The binder covered a surface of a bacterial DUF4258 domain-containing protein made up of a helix rich in basic residues, strands bearing small hydrophobic side chains, and a loop of charged and polar residues.

Target sequence: MIKAIVLTRHAIVKMEERKIRFAWVEDAIRNPLWTEPEPRDTTAERRFARIGDHGGRMLRVVCVETDDTIRVITATFDRGARNPK

The starting design was a helical minibinder of 92 residues: QLNLAKIGKNGPEARELADRLLYMFFDPPKSKEELEAGIKELKEALRKAKPHLNKEQKQIAADAIRMIAESLKPELAKIFRKHIPEMVSIVQ

The predicted pose of the binder on its target:
Amino acid sequence: MIKAIVLTRHAIVKMEERKIRFAWVEDAIRNPLWTEPEPRDTTAERRFARIGDHGGRMLRVVCVETDDTIRVITATFDRGARNPK
Amino acid sequence: QLNLAKIGKNGPEARELADRLLYMFFDPPKSKEELEAGIKELKEALRKAKPHLNKEQKQIAADAIRMIAESLKPELAKIFRKHIPEMVSIVQ
């Protein structure tokens, strides 16, 4: 079963500004290296993936998962992100 | 601890508000120009969402507004705090 990925308007704007491709966001959402809950809001989480064709940088995607969708709030390259395991 | 998803369940205006509050927390503006545009858009989103929110949801939104400044650089936080009373008033 595959939930639809929905990009918010702000996520689209930021992806264009940051030159983040949808395929990278999809990879982070469906095959994250790790996830973190958002400490201030229990409905959101951070999903992380390493993007090999962009210098191996860590992509952080903030998203909200519902029964039938995963909504992307924003995406950014996170220089400080470290896989905790 | 906030639960902004509770806001977003009440239709598209409320969902837009919830998305924007999450965005301000997790990808905050980094310049004065970006912040001022974000504040204007947040006020508009608050006005549009208010008719669709119950008392609990209005309180969640107000709490989120008060907490956003903690995610901002000090100069930007100072600007944002000046707008908090108006924004809270809009949603309450």

Binder helix 2 ran across the site, meeting R9, H10 and K14 on the target's helix and V62, R71 and I73 on its strands. The binder's N-terminus lay along the target loop from P39 to T43, and binder helix 4 approached R40 in the same loop. All structures and binding effects described here were computed, and would need experiments to confirm them.

Each mutant was made from the running best and compared with it. Substitutions always refer to the binder.

## Mutant 1: F26V

F26V was predicted to stabilize the complex greatly and was carried forward. On helix 2, valine rested against target E38 and V62, just as phenylalanine had. A compact hydrophobic side chain may have fitted this spot more comfortably, although the unchanged partners did not explain so large a gain.

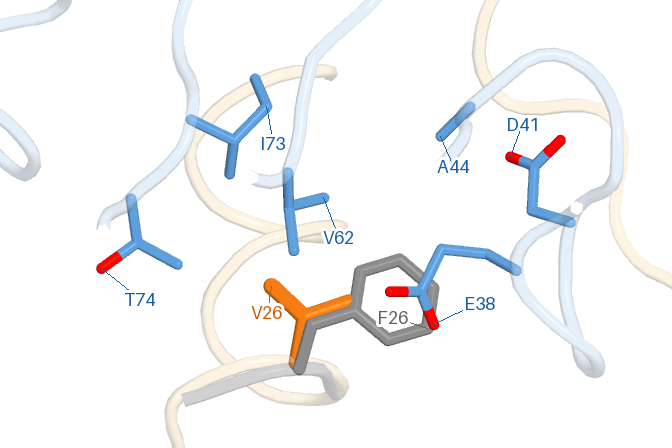
F26V near target E38, V62, I73 and T74, with the old side chain in gray, the new one in orange and target residues in blue. Here and below, any dashes link polar atoms that lie close in one sampled model; the description keeps to bonds found in a majority of the models.

## Mutant 2: Y23F/S71E

Y23F/S71E came out ahead in the prediction and became the running best. Without its hydroxyl, the ring on helix 2 extended its contacts from target H10 to K14, I73 and T74. On helix 4, glutamate formed a salt bridge with target R40, where serine had lacked a lasting partner. Either better ring burial or charge pairing could have contributed.

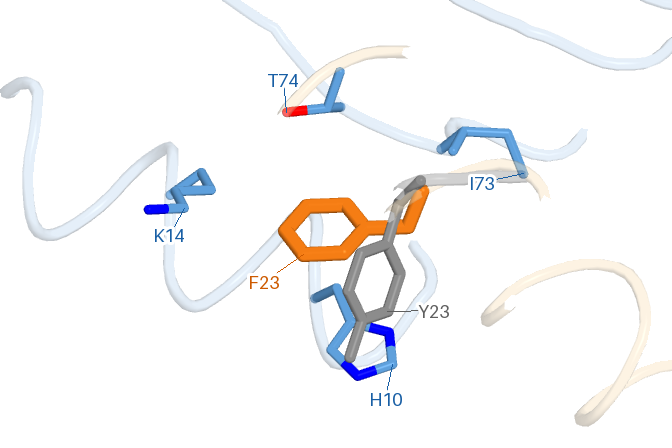
Y23F among target H10, K14, I73 and T74.

## Mutant 3: R15Y/E71L

R15Y/E71L underperformed by a wide margin in silico. Tyrosine on helix 2 replaced a like-charge approach to target R71 with a hydrogen bond, while leucine gave up the salt bridge to target R40 for simple packing. Removing the acid seemed the likelier cost, but the substitutions were not separated.

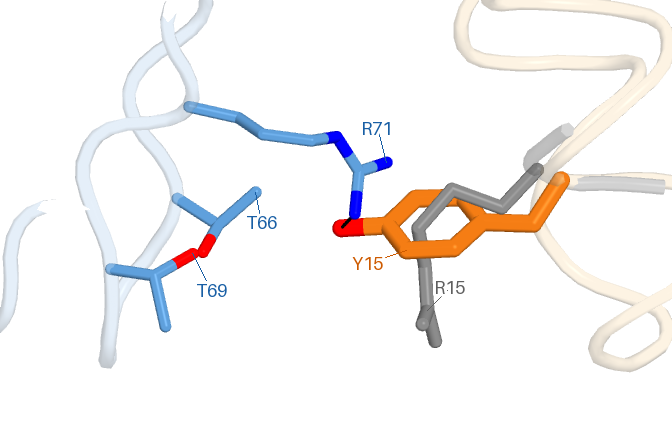
R15Y beside target T66, T69 and R71.

## Mutant 4: E71F

With E71F alone, predicted binding was much weaker. The ring lay against target R40 but could not pair with its charge as glutamate had. Several contacts shifted elsewhere too, so the penalty may have reflected both the missing acid and the bulk that replaced it.

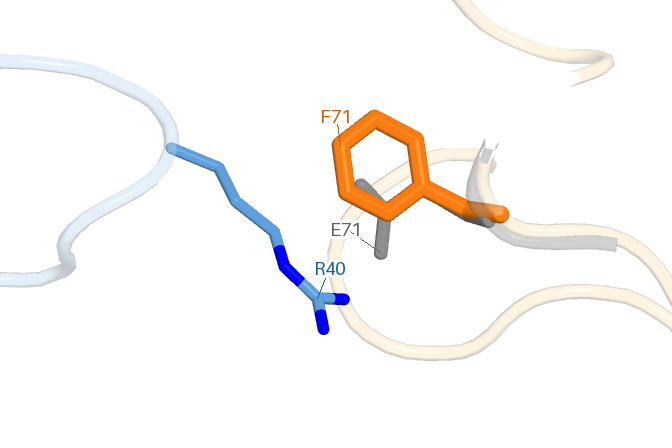
E71F next to target R40.

## Mutant 5: A5Q/F23Y

A5Q/F23Y was computed to be unfavorable. Glutamine on helix 1 kept alanine's contact with target T43 and also reached V64. Restoring tyrosine preserved contact with target H10 and K14 but lost I73 and T74, suggesting that the hydroxyl suited the strand surface poorly, though glutamine may have shared the blame.

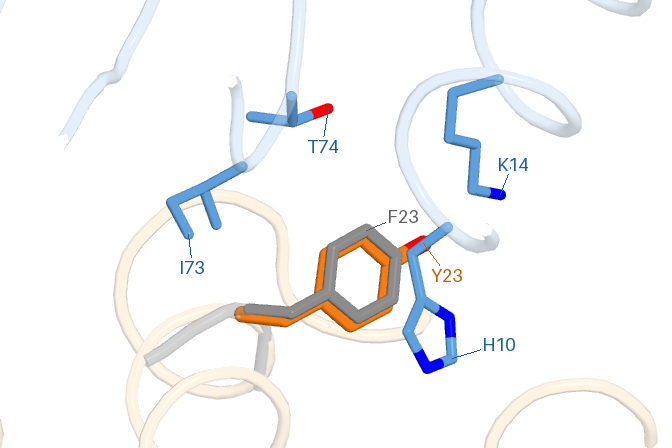
F23Y with target H10, K14, I73 and T74.

## Mutant 6: V26T

V26T was predicted to destabilize the complex severely. Threonine has nearly the shape of valine and met the same target residues, E38 and V62. Placing a hydroxyl against target V62 may have been costly in this background, but contacts also shifted at the binder's N-terminus, and the cause remained uncertain.

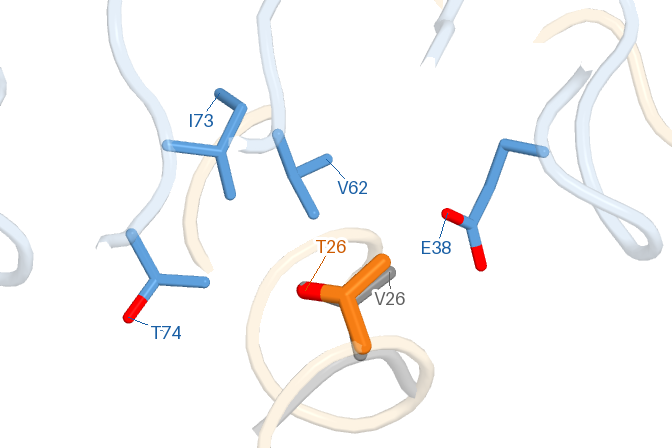
V26T near target E38, V62, I73 and T74.

## Mutant 7: D19N/E41L

D19N/E41L came out behind in the prediction. On helix 2, neutral asparagine stayed against target I73 but lost aspartate's salt bridge to target R71 and its contact with T8. On helix 3, leucine surrendered a hydrogen bond to target H10 and only grazed R9. Both removed an acid facing a basic surface, a plausible reason for the decline.

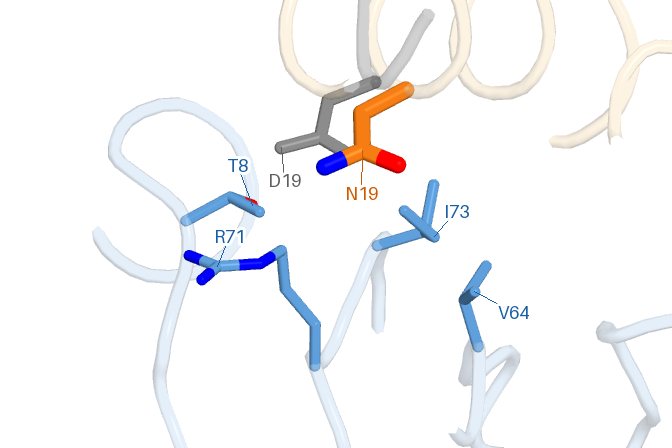
D19N among target T8, V64, R71 and I73.

## Mutant 8: L2H/F23L

Predicted binding weakened with L2H/F23L. Binder L2 had made a backbone hydrogen bond to target R40 and leaned on D41, whereas histidine hardly engaged either. Leucine at position 23 retained target H10 and I73 but lost K14 and T74. Loosening at either place could have accounted for the result.

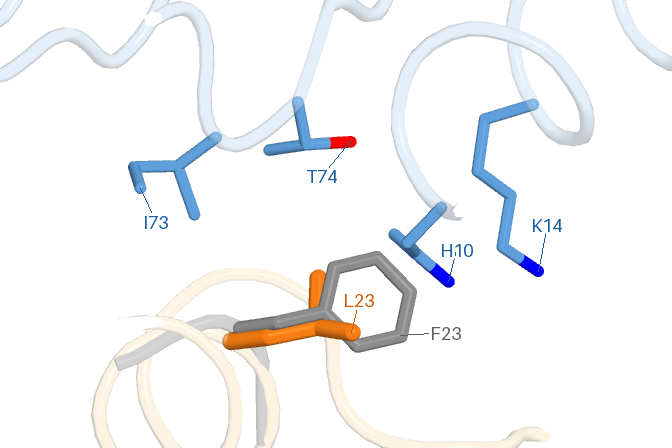
F23L beside target H10, K14, I73 and T74.

## Mutant 9: A5G/A62V

A5G/A62V left predicted binding about the same and was not kept. Glycine, lacking alanine's methyl group, gave up most of the contact with target T43. Position 62 on binder helix 4 had no consistent target partner before or after. Neither position appeared to bear much of the interface.

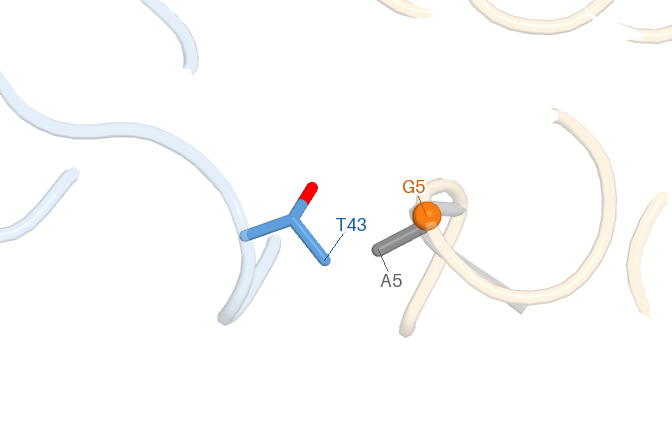
A5G next to target T43.

## Mutant 10: R15Q/L22M

R15Q/L22M came out level in the prediction, so the running best stood. Glutamine remained against target R71 without arginine's like charge. Methionine, also on helix 2, kept leucine's contacts with target A44 and I73 and added D41, while binder D19 slipped away from target I73. The local changes looked helpful but brought no net benefit.

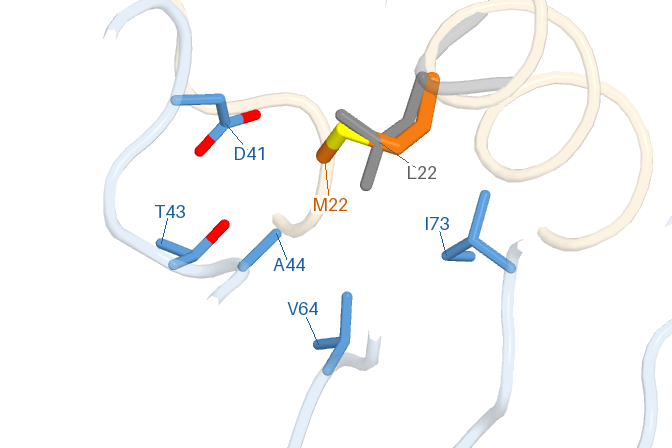
L22M among target D41, A44, V64 and I73.

## Mutant 11: N3R/E34D

N3R/E34D was computed to be roughly neutral and was set aside. Position 3, in the binder's N-terminal loop, only skimmed the target as either residue. On helix 3, the shorter aspartate lost glutamate's salt bridge to target K14, which suggested that this pairing was dispensable.

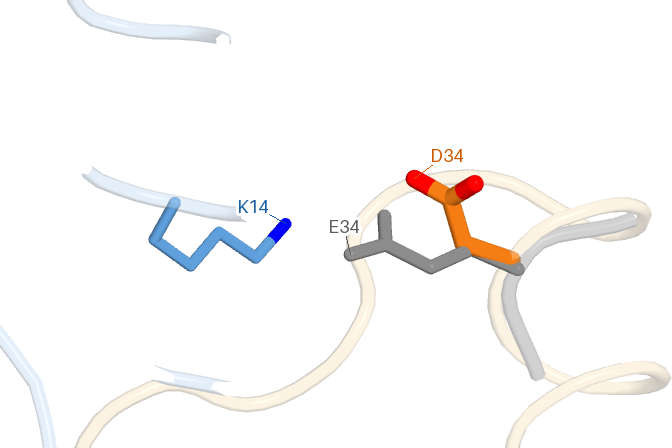
E34D and target K14.

## Mutant 12: L22R/E71K

L22R/E71K underperformed in silico. Arginine lost leucine's contact with target A44 but kept I73, reached V64, and formed a salt bridge with D41 and a hydrogen bond with T43. Lysine abandoned the salt bridge to target R40 and found no replacement. That charge reversal may have outweighed the new contacts, although arginine could have carried its own cost.

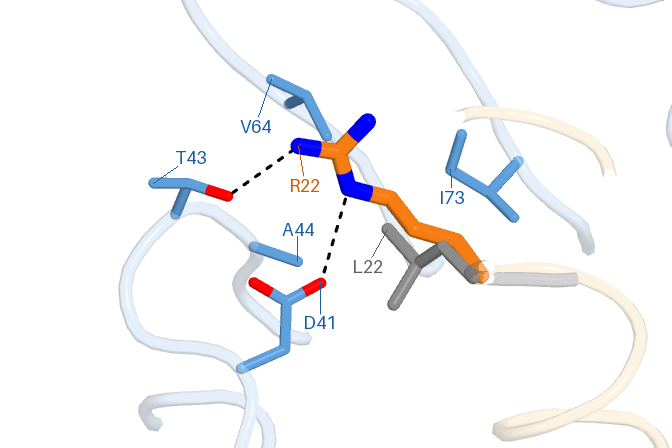
L22R with target D41, T43, A44, V64 and I73.

## Mutant 13: L4A/F23I

L4A/F23I made little difference to predicted binding and was not adopted. Alanine on helix 1 lost leucine's packing against target D41 but preserved the backbone hydrogen bond to it. Isoleucine touched only target H10, giving up K14, I73 and T74. The contacts did not explain why these losses were tolerated.

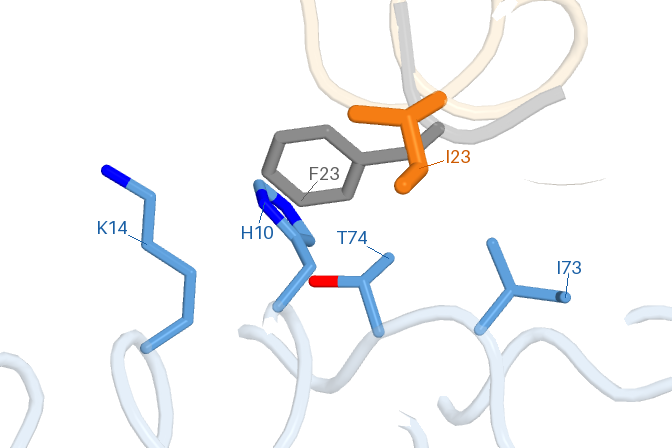
F23I near target H10, K14, I73 and T74.

## Mutant 14: R15Q/R20L

R15Q/R20L outperformed the running best in silico and replaced it. Glutamine again removed a positive charge beside target R71. Leucine, further along helix 2, lost arginine's hydrogen bond to target H10 but stayed against that residue, and binder E16 gained a salt bridge with target R9.

Less positive charge probably suited this basic surface. Since R15Q had brought no gain alongside L22M, the benefit may have depended on R20L, which was never tested alone.

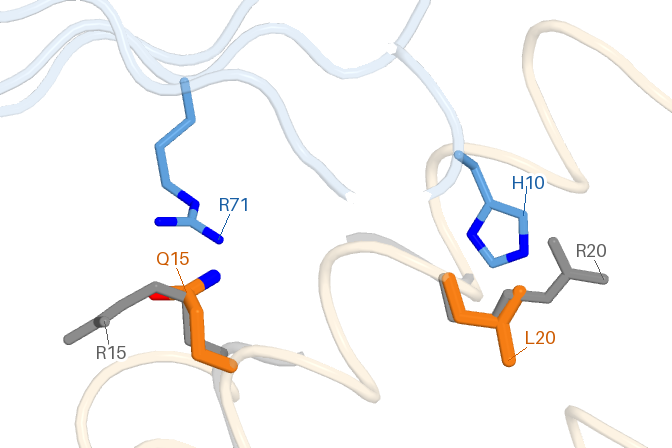
R20L and R15Q with target H10 and R71.

## Mutant 15: E16Q

Predicted binding was essentially unchanged by E16Q, and glutamate was retained. The neutral amide lost the salt bridge to target R9 and made no other persistent contact. That bridge was therefore unlikely to have been the main source of the preceding gain.

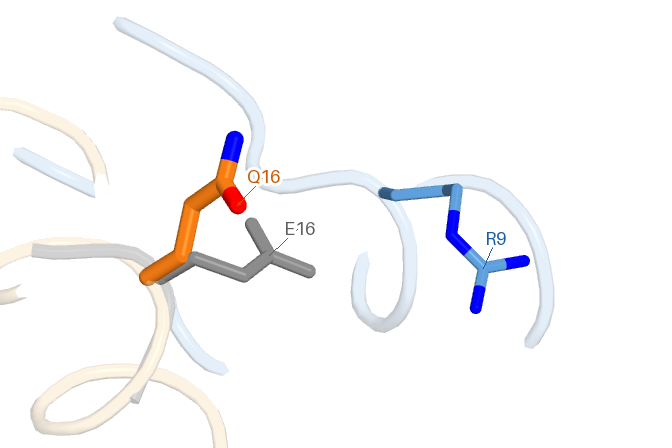
E16Q beside target R9.

## Mutant 16: L20T/L22Y

L20T/L22Y roughly matched the running best in silico without displacing it. Threonine maintained leucine's contact with target H10. Tyrosine kept target A44 and I73, added V64 and hydrogen-bonded to T43. There seemed to be room for a ring at position 22, though the added contacts gave this mutant no advantage.

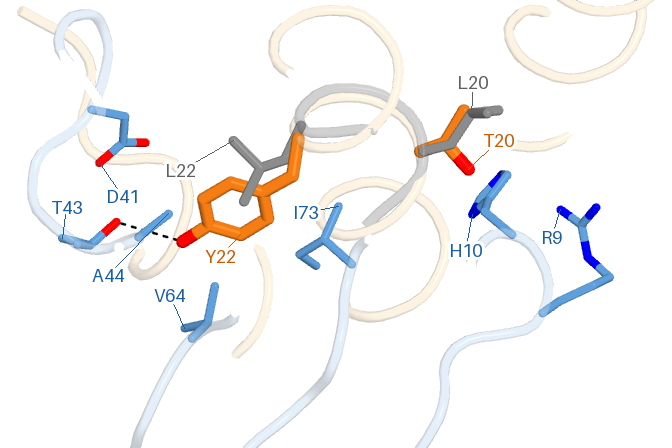
L22Y and L20T with target H10, T43, A44, V64 and I73.

## Mutant 17: N3Y/F25Y

N3Y/F25Y was computed to be about neutral and was not carried forward. Position 3 stayed at the fringe of the target loop, and tyrosine on helix 2 lay against target R40 as phenylalanine had. Binder E71 lost its salt bridge to target R40 without an evident penalty, so that bridge alone may not have explained the earlier preference for glutamate.

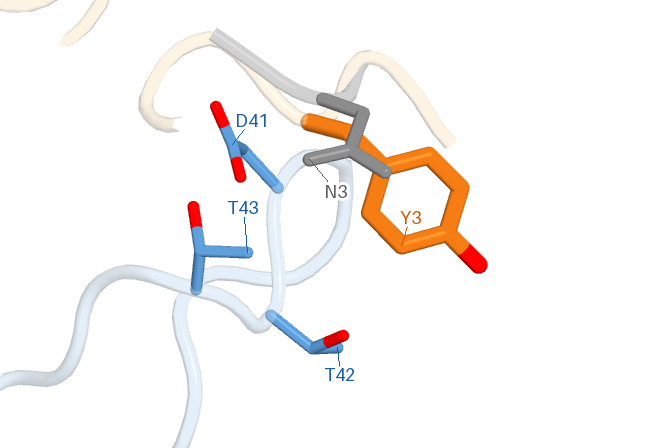
N3Y near target D41, T42 and T43.

## Mutant 18: V26T

V26T, now made on the design carrying R15Q/R20L, came out about even in the prediction, and valine stayed. Threonine again kept the contacts with target E38 and V62, while binder M67 lost touch with target R40. The contrast with its earlier large penalty suggested a dependence on the surrounding sequence, which the local contacts did not explain.

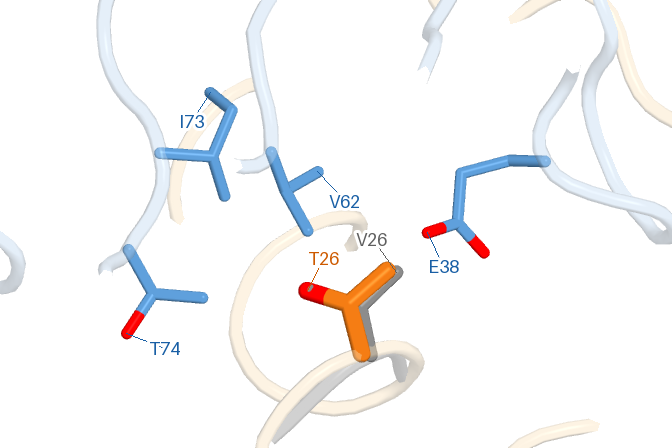
V26T among target E38, V62, I73 and T74.

## Mutant 19: F23S/F25Y

F23S/F25Y was predicted to destabilize the complex sharply. Serine hydrogen-bonded to target H10 but lost the ring's contacts with K14, I73 and T74, while tyrosine stayed against target R40. Binder L2 and L4 also lost their backbone hydrogen bonds to the target loop. Because F25Y had been tolerated alongside N3Y, the small, polar serine was the likelier cause.

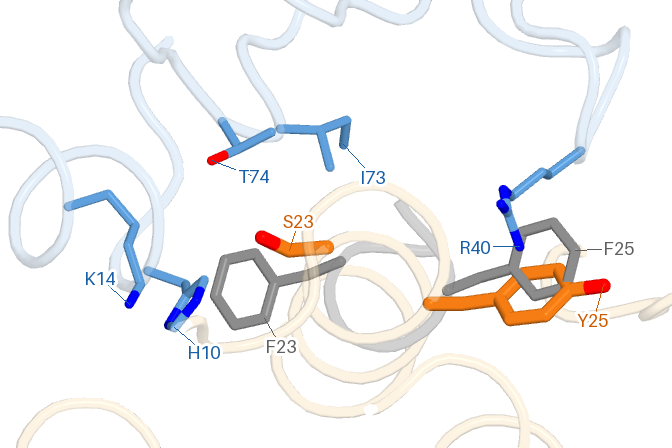
F23S and F25Y with target H10, K14, R40, I73 and T74.

## The design and its interface

The best design overall was mutant 14, which carried R15Q/R20L/Y23F/F26V/S71E relative to the start. Its predicted binding was much stronger than that of the starting design, and its interface was modelled with confidence.

Final sequence: QLNLAKIGKNGPEAQELADLLLFMFVDPPKSKEELEAGIKELKEALRKAKPHLNKEQKQIAADAIRMIAEELKPELAKIFRKHIPEMVSIVQ

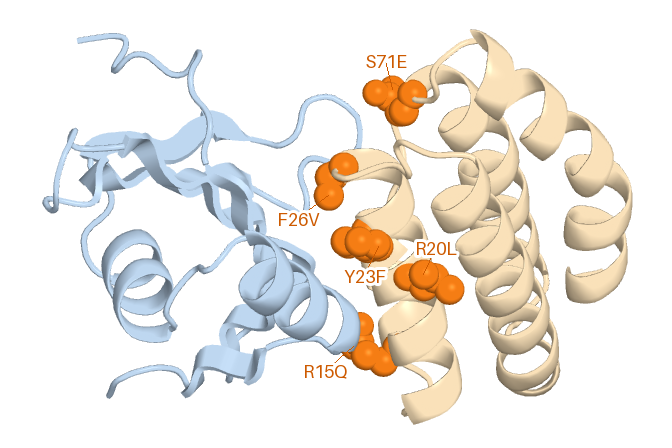
The whole final complex, with the target in pale blue, the binder in pale orange and the side chains that differ from the start as orange spheres.

The predictions favored a hydrophobic center on binder helix 2. Position 26 did best with compact valine against target E38 and V62; phenylalanine was much poorer and threonine unreliable. Position 23 favored phenylalanine spanning the target's helix and strands. A mutant with isoleucine there held level, whereas those with tyrosine, leucine or serine fell behind, each alongside another substitution. Position 22 accommodated leucine, methionine or tyrosine over target I73.

Around that center, the predictions favored acidic or neutral side chains facing the target's basic residues: binder E71 near target R40, binder D19 and Q15 near target R71, and binder L20 and E41 near target H10. The best design also held the target loop through the backbone of binder L2 and L4, while the salt bridges from binder E16 and E34 appeared optional. The choices to avoid, on these predictions, were a bulky ring at position 26, a small polar residue at 23, a hydrophobic or positive residue at 71, arginines at both 15 and 20, and the joint loss of the acids at 19 and 41.